# Minibinder mutations against a BolA family protein

Target, a BolA family protein: MNFARHARGAGQKTEQMMTSRLDRIRTTLEAGFAPLALEIEDESRRHAHHGERNGLPAGETHYRVAMVSAAFAGQSRLARQRAVNEALKSEFETGLHALSLALRTPEEAAG

Starting minibinder: QSEAEKLMKVIHEDLGQIELSILKLVLKKGGIEKLKEFAKKMEKMIEEGPDPISQEEIAKEVDEVLN

Folding the sequences together gives this model.
Amino acid sequence: MNFARHARGAGQKTEQMMTSRLDRIRTTLEAGFAPLALEIEDESRRHAHHGERNGLPAGETHYRVAMVSAAFAGQSRLARQRAVNEALKSEFETGLHALSLALRTPEEAAG
Amino acid sequence: QSEAEKLMKVIHEDLGQIELSILKLVLKKGGIEKLKEFAKKMEKMIEEGPDPISQEEIAKEVDEVLN
């Protein structure tokens, strides 16, 4: 009964509107920072009672990202956050409320 | 206000760990000066403090700035 599932993904080139925010964040960060490690967690359900009941979906508003990338070498913690926030600017413009970030170099992560 | 909204948007894009509703609260209760003070303190915490910042630390700073 699951043989028709192959047709579901075919020709979906309008993925920008049909993909989850998590998928878009992952794709963007993978392309922009070539991370050695990338963890993304949707925390929206933990914050649903913080007043996000405005007719928009309750989810996809709060994320936690842990990323290890050599691209952060020589950058301050604030500079790293700025680079990530800039890469995800369209997400903030379309409903992302908060992005908790742990951004490390490979050296820092190896600890 | 247009200037306050502009500043808040810049801060939100700069400090994405701080949700917009918190920035709005600080602006509402403390005005632009307290919003600027809060942003400066959060920048220092990002640079020098725990990685990542906890919600408890953010809430404590809101309270310190407004009280």
């Amino acid at each position: 009964m699951n043989f028709a599932r192959h047709a579901r993904g075919a020709g979906q080139k309008t993925e920008q509107m049909m993909t989850s925010r998590l998928d878009r964040i992952r794709t963007t960060l993978e392309a922009g920072f070539a991370p050695l490690a990338l963890e993304i967690e949707d925390e929206s359900r933990r914050h649903a009672h913080h007043g996000e009941r405005n007719g928009l979906p309750a989810g996809e508003t709060h994320y936690r990202v842990a990323m290890v990338s050599a691209a952060f070498a020589g950058q301050s913690r604030l500079a790293r956050q700025r680079a990530v926030n800039e890469a995800l600017k369209s997400e903030f413009e379309t409903g992302l409320h908060a992005l908790s970030l742990a951004l490390r170099t490979p050296e820092e992560a190896a600890g | 206000q247009s200037e306050a909204e502009k500043l808040m948007k810049v801060i939100h894009e700069d400090l994405g760990q701080i949700e917009l509703s918190i920035l709005k609260l600080v602006l509402k209760k403390g005005g632009i000066e307290k919003l600027k003070e809060f942003a400066k303190k959060m920048e220092k915490m990002i640079e020098e403090g725990p990685d990542p910042i906890s919600q408890e630390e953010i809430a404590k700073e809101v309270d310190e700035v407004l009280n």

All structures and changes in binding are computational predictions, unconfirmed by measurement.

## D14L, L15M and E43W

The variant with D14L, L15M and E43W is predicted to bind far worse than the starting design. Originally, binder D14 forms a salt bridge with target R82, while binder E43 rests against target L78 and binder L15 makes little contact. The variant cannot be placed reliably on the target, so loss of the charge pair is only a possible cause.

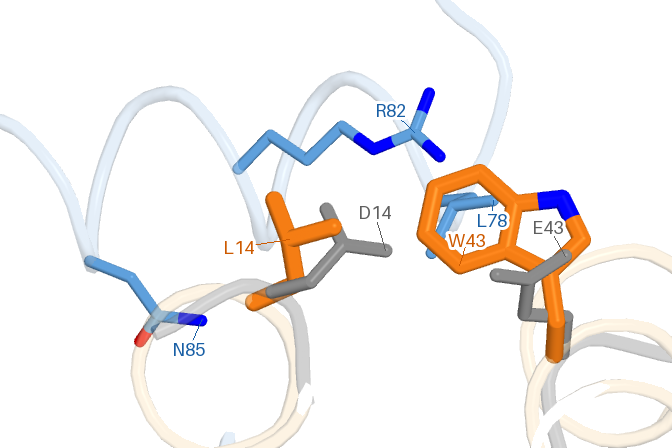
D14L and E43W overlaid on the earlier pose near target L78, R82 and N85, with old side chains gray, new ones orange and target residues blue. In every panel, a dashed line is a polar contact in that particular model; the description keeps to bonds found in a majority of the models.

## H12K and D51E

H12K with D51E outperforms the starting design in silico by a wide margin. Like the histidine, binder K12 lies against target F92 and hydrogen-bonds to the target H97 backbone. Binder E51 trades the aspartate's packing against target R77 and backbone hydrogen bond to target R104 for a salt bridge with R104, which binder P50 now also touches. Three hydrogen bonds are lost elsewhere. Glutamate's longer reach may explain the gain, although neither mutation is tested alone. Both are carried forward.

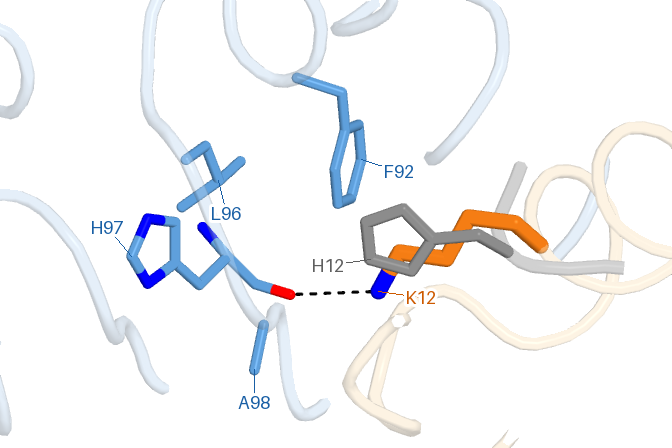
H12K beside target F92 and H97.

## E47F and E51D

Combining E47F with E51D gives much worse predicted binding than the best design so far. Binder E47, on helix 3, hydrogen-bonds to target S76 and the backbone of target R77 and L78, which a phenyl ring cannot do. The shorter D51 may also forfeit the bridge to target R104, but no dependable pose is available to check.

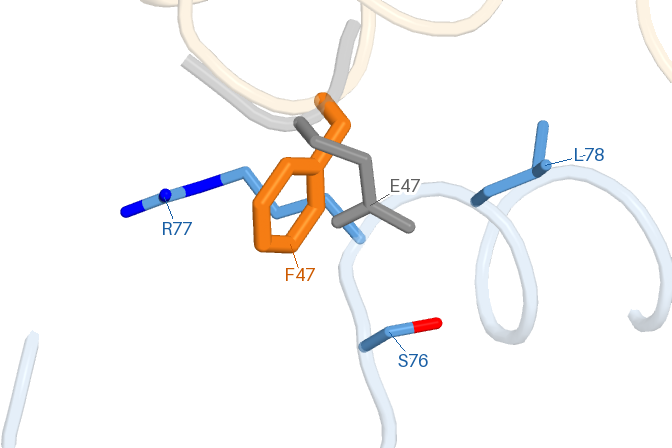
E47F overlaid on the earlier pose beside target S76, R77 and L78.

## G16L and P52L

The G16L and P52L variant underperforms badly in silico. Binder L16 keeps glycine's backbone hydrogen bond with target L99 and adds packing against target N85, F92 and L101. Binder L52 retains proline's contacts and reaches target A102. The added packing does not explain the decline; these binder loops may depend on the backbone shapes that glycine and proline favor.

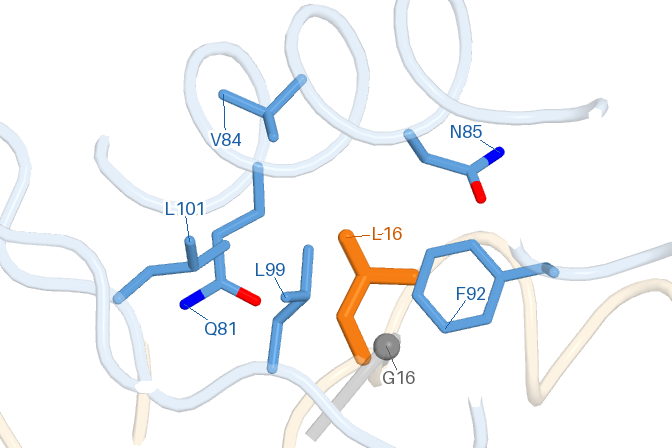
G16L among target N85, F92, L99 and L101.

## D14S and E43D

With D14S and E43D, the design is predicted to bind far worse. Binder S14 replaces the salt bridge to target R82 with a hydrogen bond and packing, while binder D43 still touches target L78. The bridge from binder E51 to target R104 also disappears, so two lost charge pairs plausibly contribute.

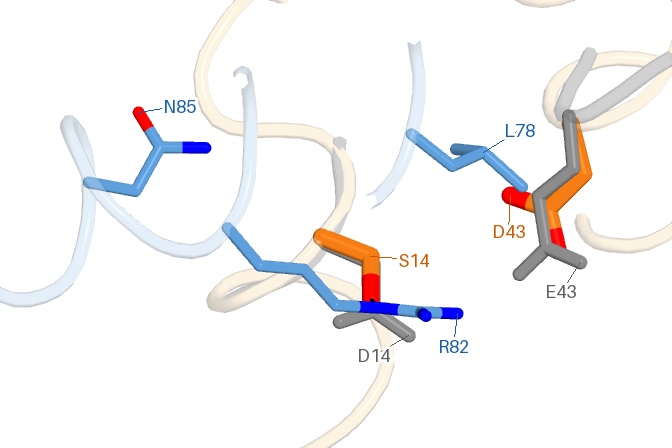
D14S and E43D near target L78, R82 and N85.

## G16Y and E47G

G16Y plus E47G strongly underperforms in silico. No reliable complex emerges, but tyrosine may crowd the binder loop that pairs with target L99, and E47G removes the carboxylate that engages target S76 through L78.

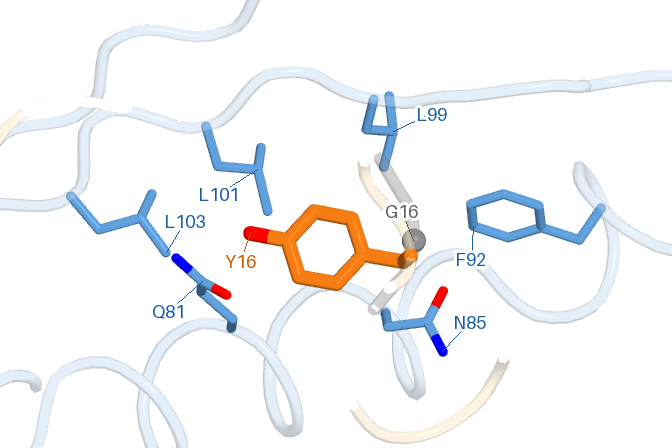
G16Y with target N85, F92, L99 and L101.

## D14G and E19D

Predicted binding is far worse with D14G and E19D. Binder G14 loses the salt bridge to target R82, whereas binder D19 preserves the hydrogen bond to target H62. Binder E43 now pairs with target R82, apparently without compensating, and the bridge to target R104 is lost. Glycine may also destabilize the end of binder helix 1.

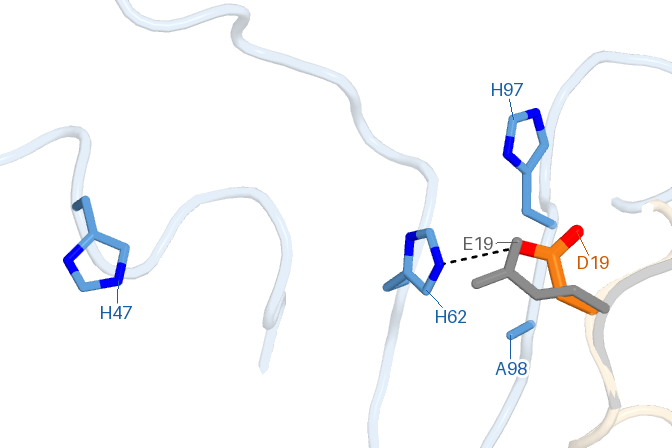
E19D near target H47, H62 and H97.

## E47W and P50N

E47W together with P50N is predicted to bind much worse. Tryptophan cannot reproduce the hydrogen bonds of the binder's E47 carboxylate, and asparagine replaces a rigid proline that leans on target R77 and R104. Either could matter, since the variant's placement is uncertain.

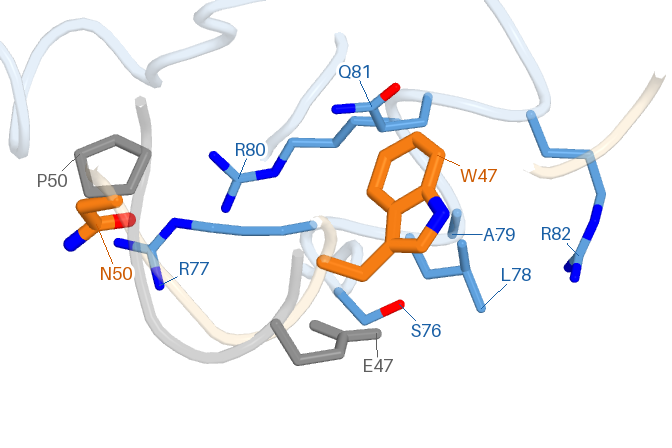
E47W and P50N overlaid on the earlier pose near target S76 through R82.

## E13Y, Q17N and E19D

The combination of E13Y, Q17N and E19D underperforms in silico. Binder Y13 and D19 keep their predecessors' hydrogen bonds and add packing against target K89 and H97, respectively. Binder N17, however, loses glutamine's backbone pairing with target L99 and its contact with target S100, suggesting a looser fit along the target strand.

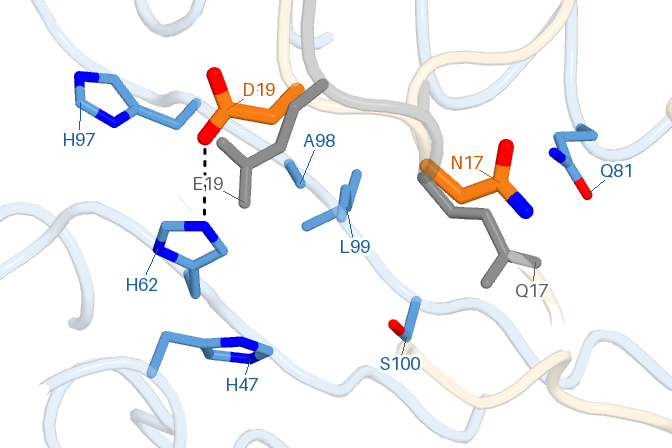
E19D and Q17N with target H62, H97, L99 and S100.

## K12R, D14E and L25K

The variant carrying K12R, D14E and L25K is predicted to bind far worse. Binder R12 keeps lysine's contacts, binder E14 still bridges to target R82, and position 25 has no lasting target contact before or after. Despite a few gains elsewhere, binder E47 loses its hydrogen bond to target S76 and part of its hold on target R77, which may account for the decline.

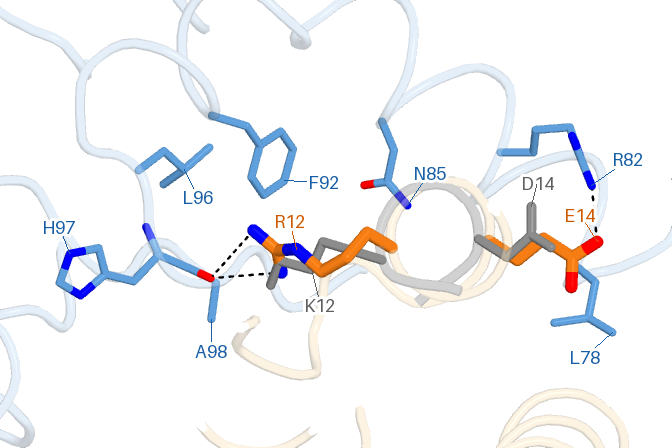
K12R and D14E near target R82, F92 and H97.

## G16M and I46E

G16M with I46E underperforms by a wide margin in silico. Binder I46 normally nestles against target R77, L78 and Q81, where a charged group would probably be costly to bury. Methionine adds bulk where binder G16 pairs with target L99. Without a trustworthy pose, both explanations remain tentative.

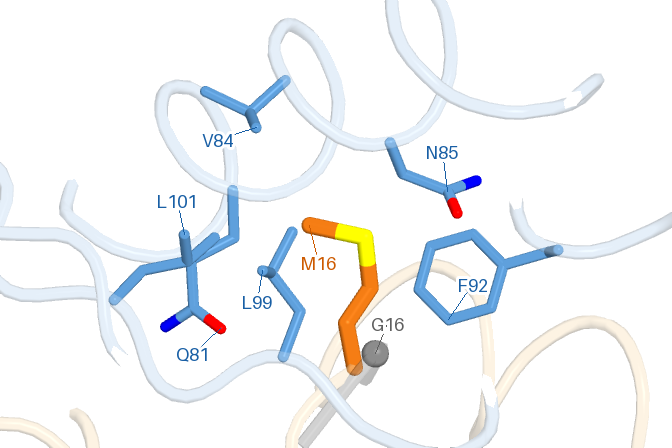
G16M among target Q81, N85, F92 and L99.

## Q17N, A39K and P52E

Predicted binding worsens with Q17N, A39K and P52E. Binder N17 keeps the backbone bond to target L99 this time, but again loses target S100. Binder E52 exchanges proline's packing against target S100 and L101 for contact with target A102 and a salt bridge to target R64. Binder position 39 stays off the interface. The lost strand packing may outweigh the new charge pair.

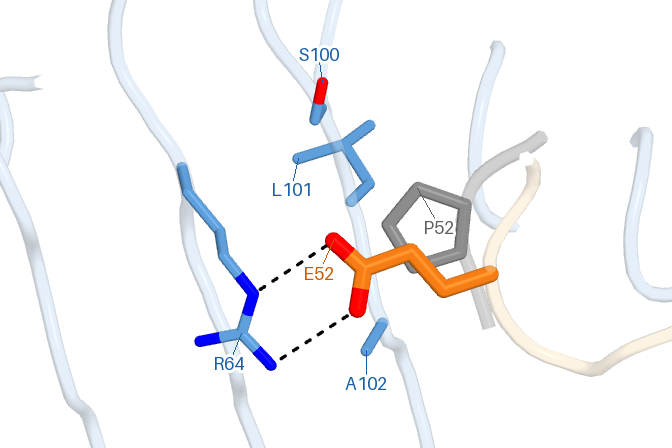
P52E beside target R64, S100, L101 and A102.

## G49S

G49S alone outperforms the best design so far in silico. Both glycine and serine only graze target R77, so the contacts do not explain the gain. Serine may make this binder loop less flexible. The mutation is carried forward.

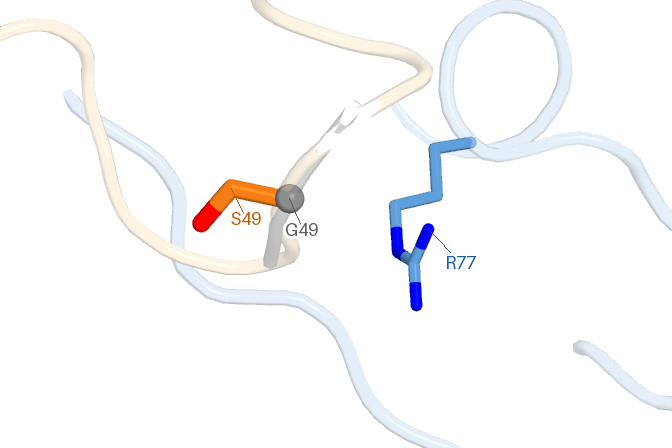
G49S beside target R77.

## I22T, I53P and A59K

Adding I22T, I53P and A59K is predicted to make the design bind better. None of these binder positions holds the target steadily before or after, although P53 brushes target S100. Elsewhere, binder Q17 and the D14 backbone gain hydrogen bonds to target Q81, while packing against target H62 and R104 diminishes. The benefit may be indirect, perhaps through loop stiffening, and cannot be assigned to one mutation. All three are kept.

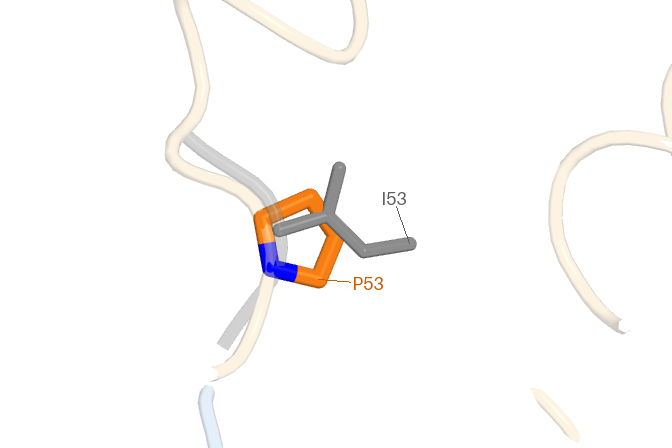
I53P, with no target residue close enough to be drawn.

## G16P and T22R

G16P with T22R underperforms this updated design in silico. Binder P16 retains a backbone bond with target L99 and adds contact with target Q81, N85 and F92, while binder position 22 remains off the interface. As with leucine, extra packing accompanies a poorer result, consistent with a preference for glycine.

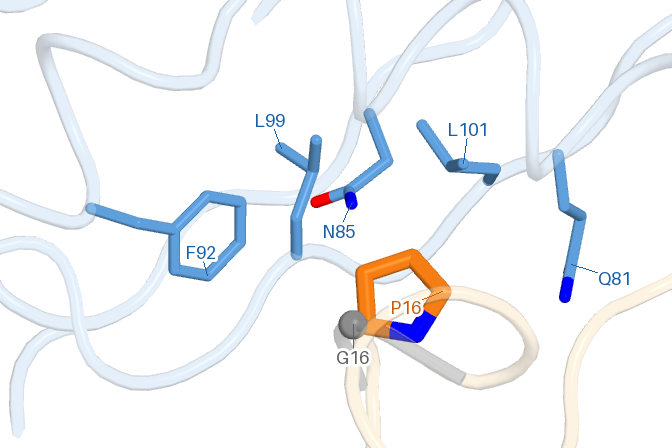
G16P among target Q81, N85, F92 and L99.

## E13M and K24N

E13M and K24N leave predicted binding essentially unchanged and are not kept. Binder M13 adds packing against target N85 and E86, and position 24 makes no lasting contact. The hydrogen bond from position 13 to target N85 uses the binder backbone, which may explain the tolerance.

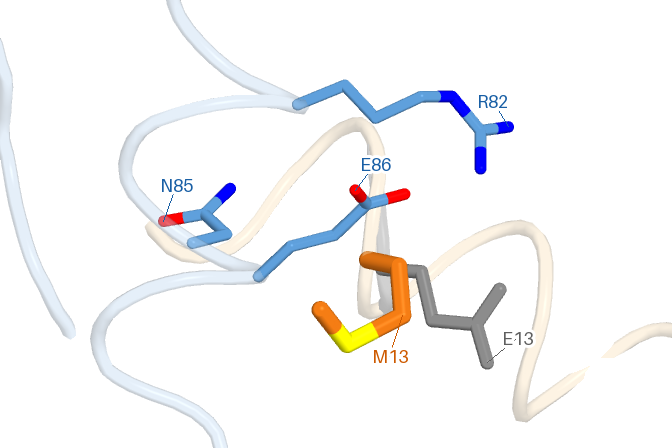
E13M near target R82, N85 and E86.

## E43D and E47P

With E43D and E47P, the design is predicted to bind much worse. Binder E43, which touches target L78, is shortened. Proline removes the binder's E47 carboxylate and may distort helix 3, although the resulting complex is too uncertain to interpret.

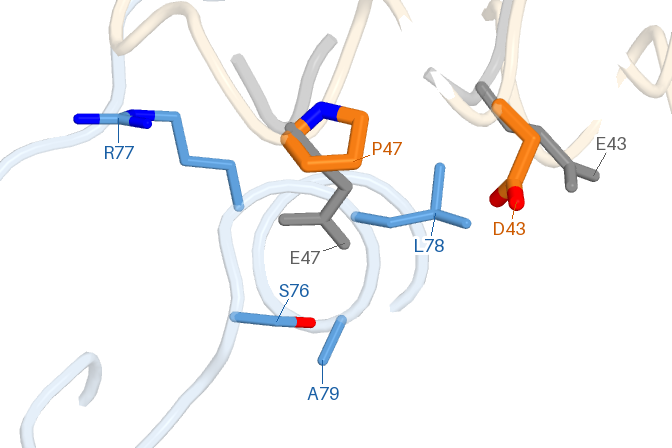
E47P and E43D overlaid on the earlier pose beside target S76 through A79.

## M45L and Q55E

The M45L and Q55E variant performs about the same in silico and is not carried forward. Binder E55 replaces packing against target H47 with hydrogen bonds to target H47 and H50. Binder position 45 stays off the interface, but neighboring I46 loses contact with target L78. These changes may offset each other.

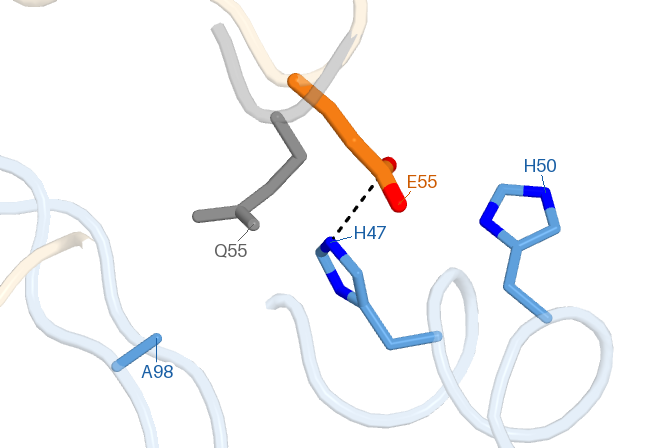
Q55E near target H47 and H50.

## K12T and P53V

K12T plus P53V strongly underperforms the best design so far in silico. Binder T12 loses lysine's contacts with target F92 and H97, probably because it is too short. Binder V53, like proline, only skims target S100, but it may also loosen the loop.

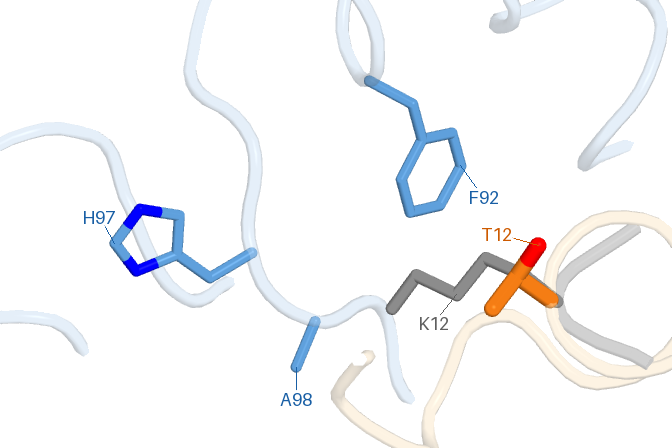
K12T beside target F92, H97 and A98.

## Final design: H12K, I22T, G49S, D51E, I53P and A59K

The best design overall has a confidently modelled interface and is predicted to bind far better than the starting design.

Final sequence: QSEAEKLMKVIKEDLGQIELSTLKLVLKKGGIEKLKEFAKKMEKMIEESPEPPSQEEIKKEVDEVLN

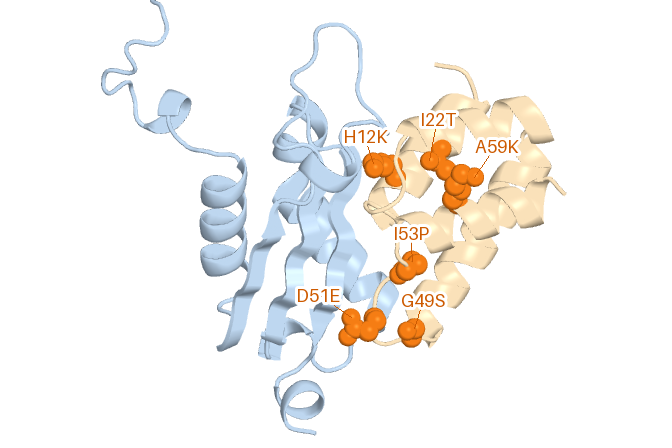
The final complex, with the target pale blue, the binder pale orange and side chains that differ from the start as orange spheres.

## What the predictions favor

The predictions favor three acidic anchors on the binder: D14 against target R82, E51 against target R104, and E47 against target S76 and the R77 and L78 backbone. They also favor a long side chain such as lysine at binder position 12, reaching target F92 and H97, and hydrophobic I46 beside target R77, L78 and Q81. Binder G16 and Q17 pair with the backbone of target L99, and the preferred loop around binder E51 has serine at 49 and prolines at 50, 52 and 53.

Most mutations come in groups, so individual preferences are inferred. With that caveat, the predictions argue against replacing binder D14 or E47, enlarging G16, shortening K12 or Q17, or charging position 46. Extra packing or a new salt bridge appears to be a poor trade when it costs these contacts or the loop shapes that support them.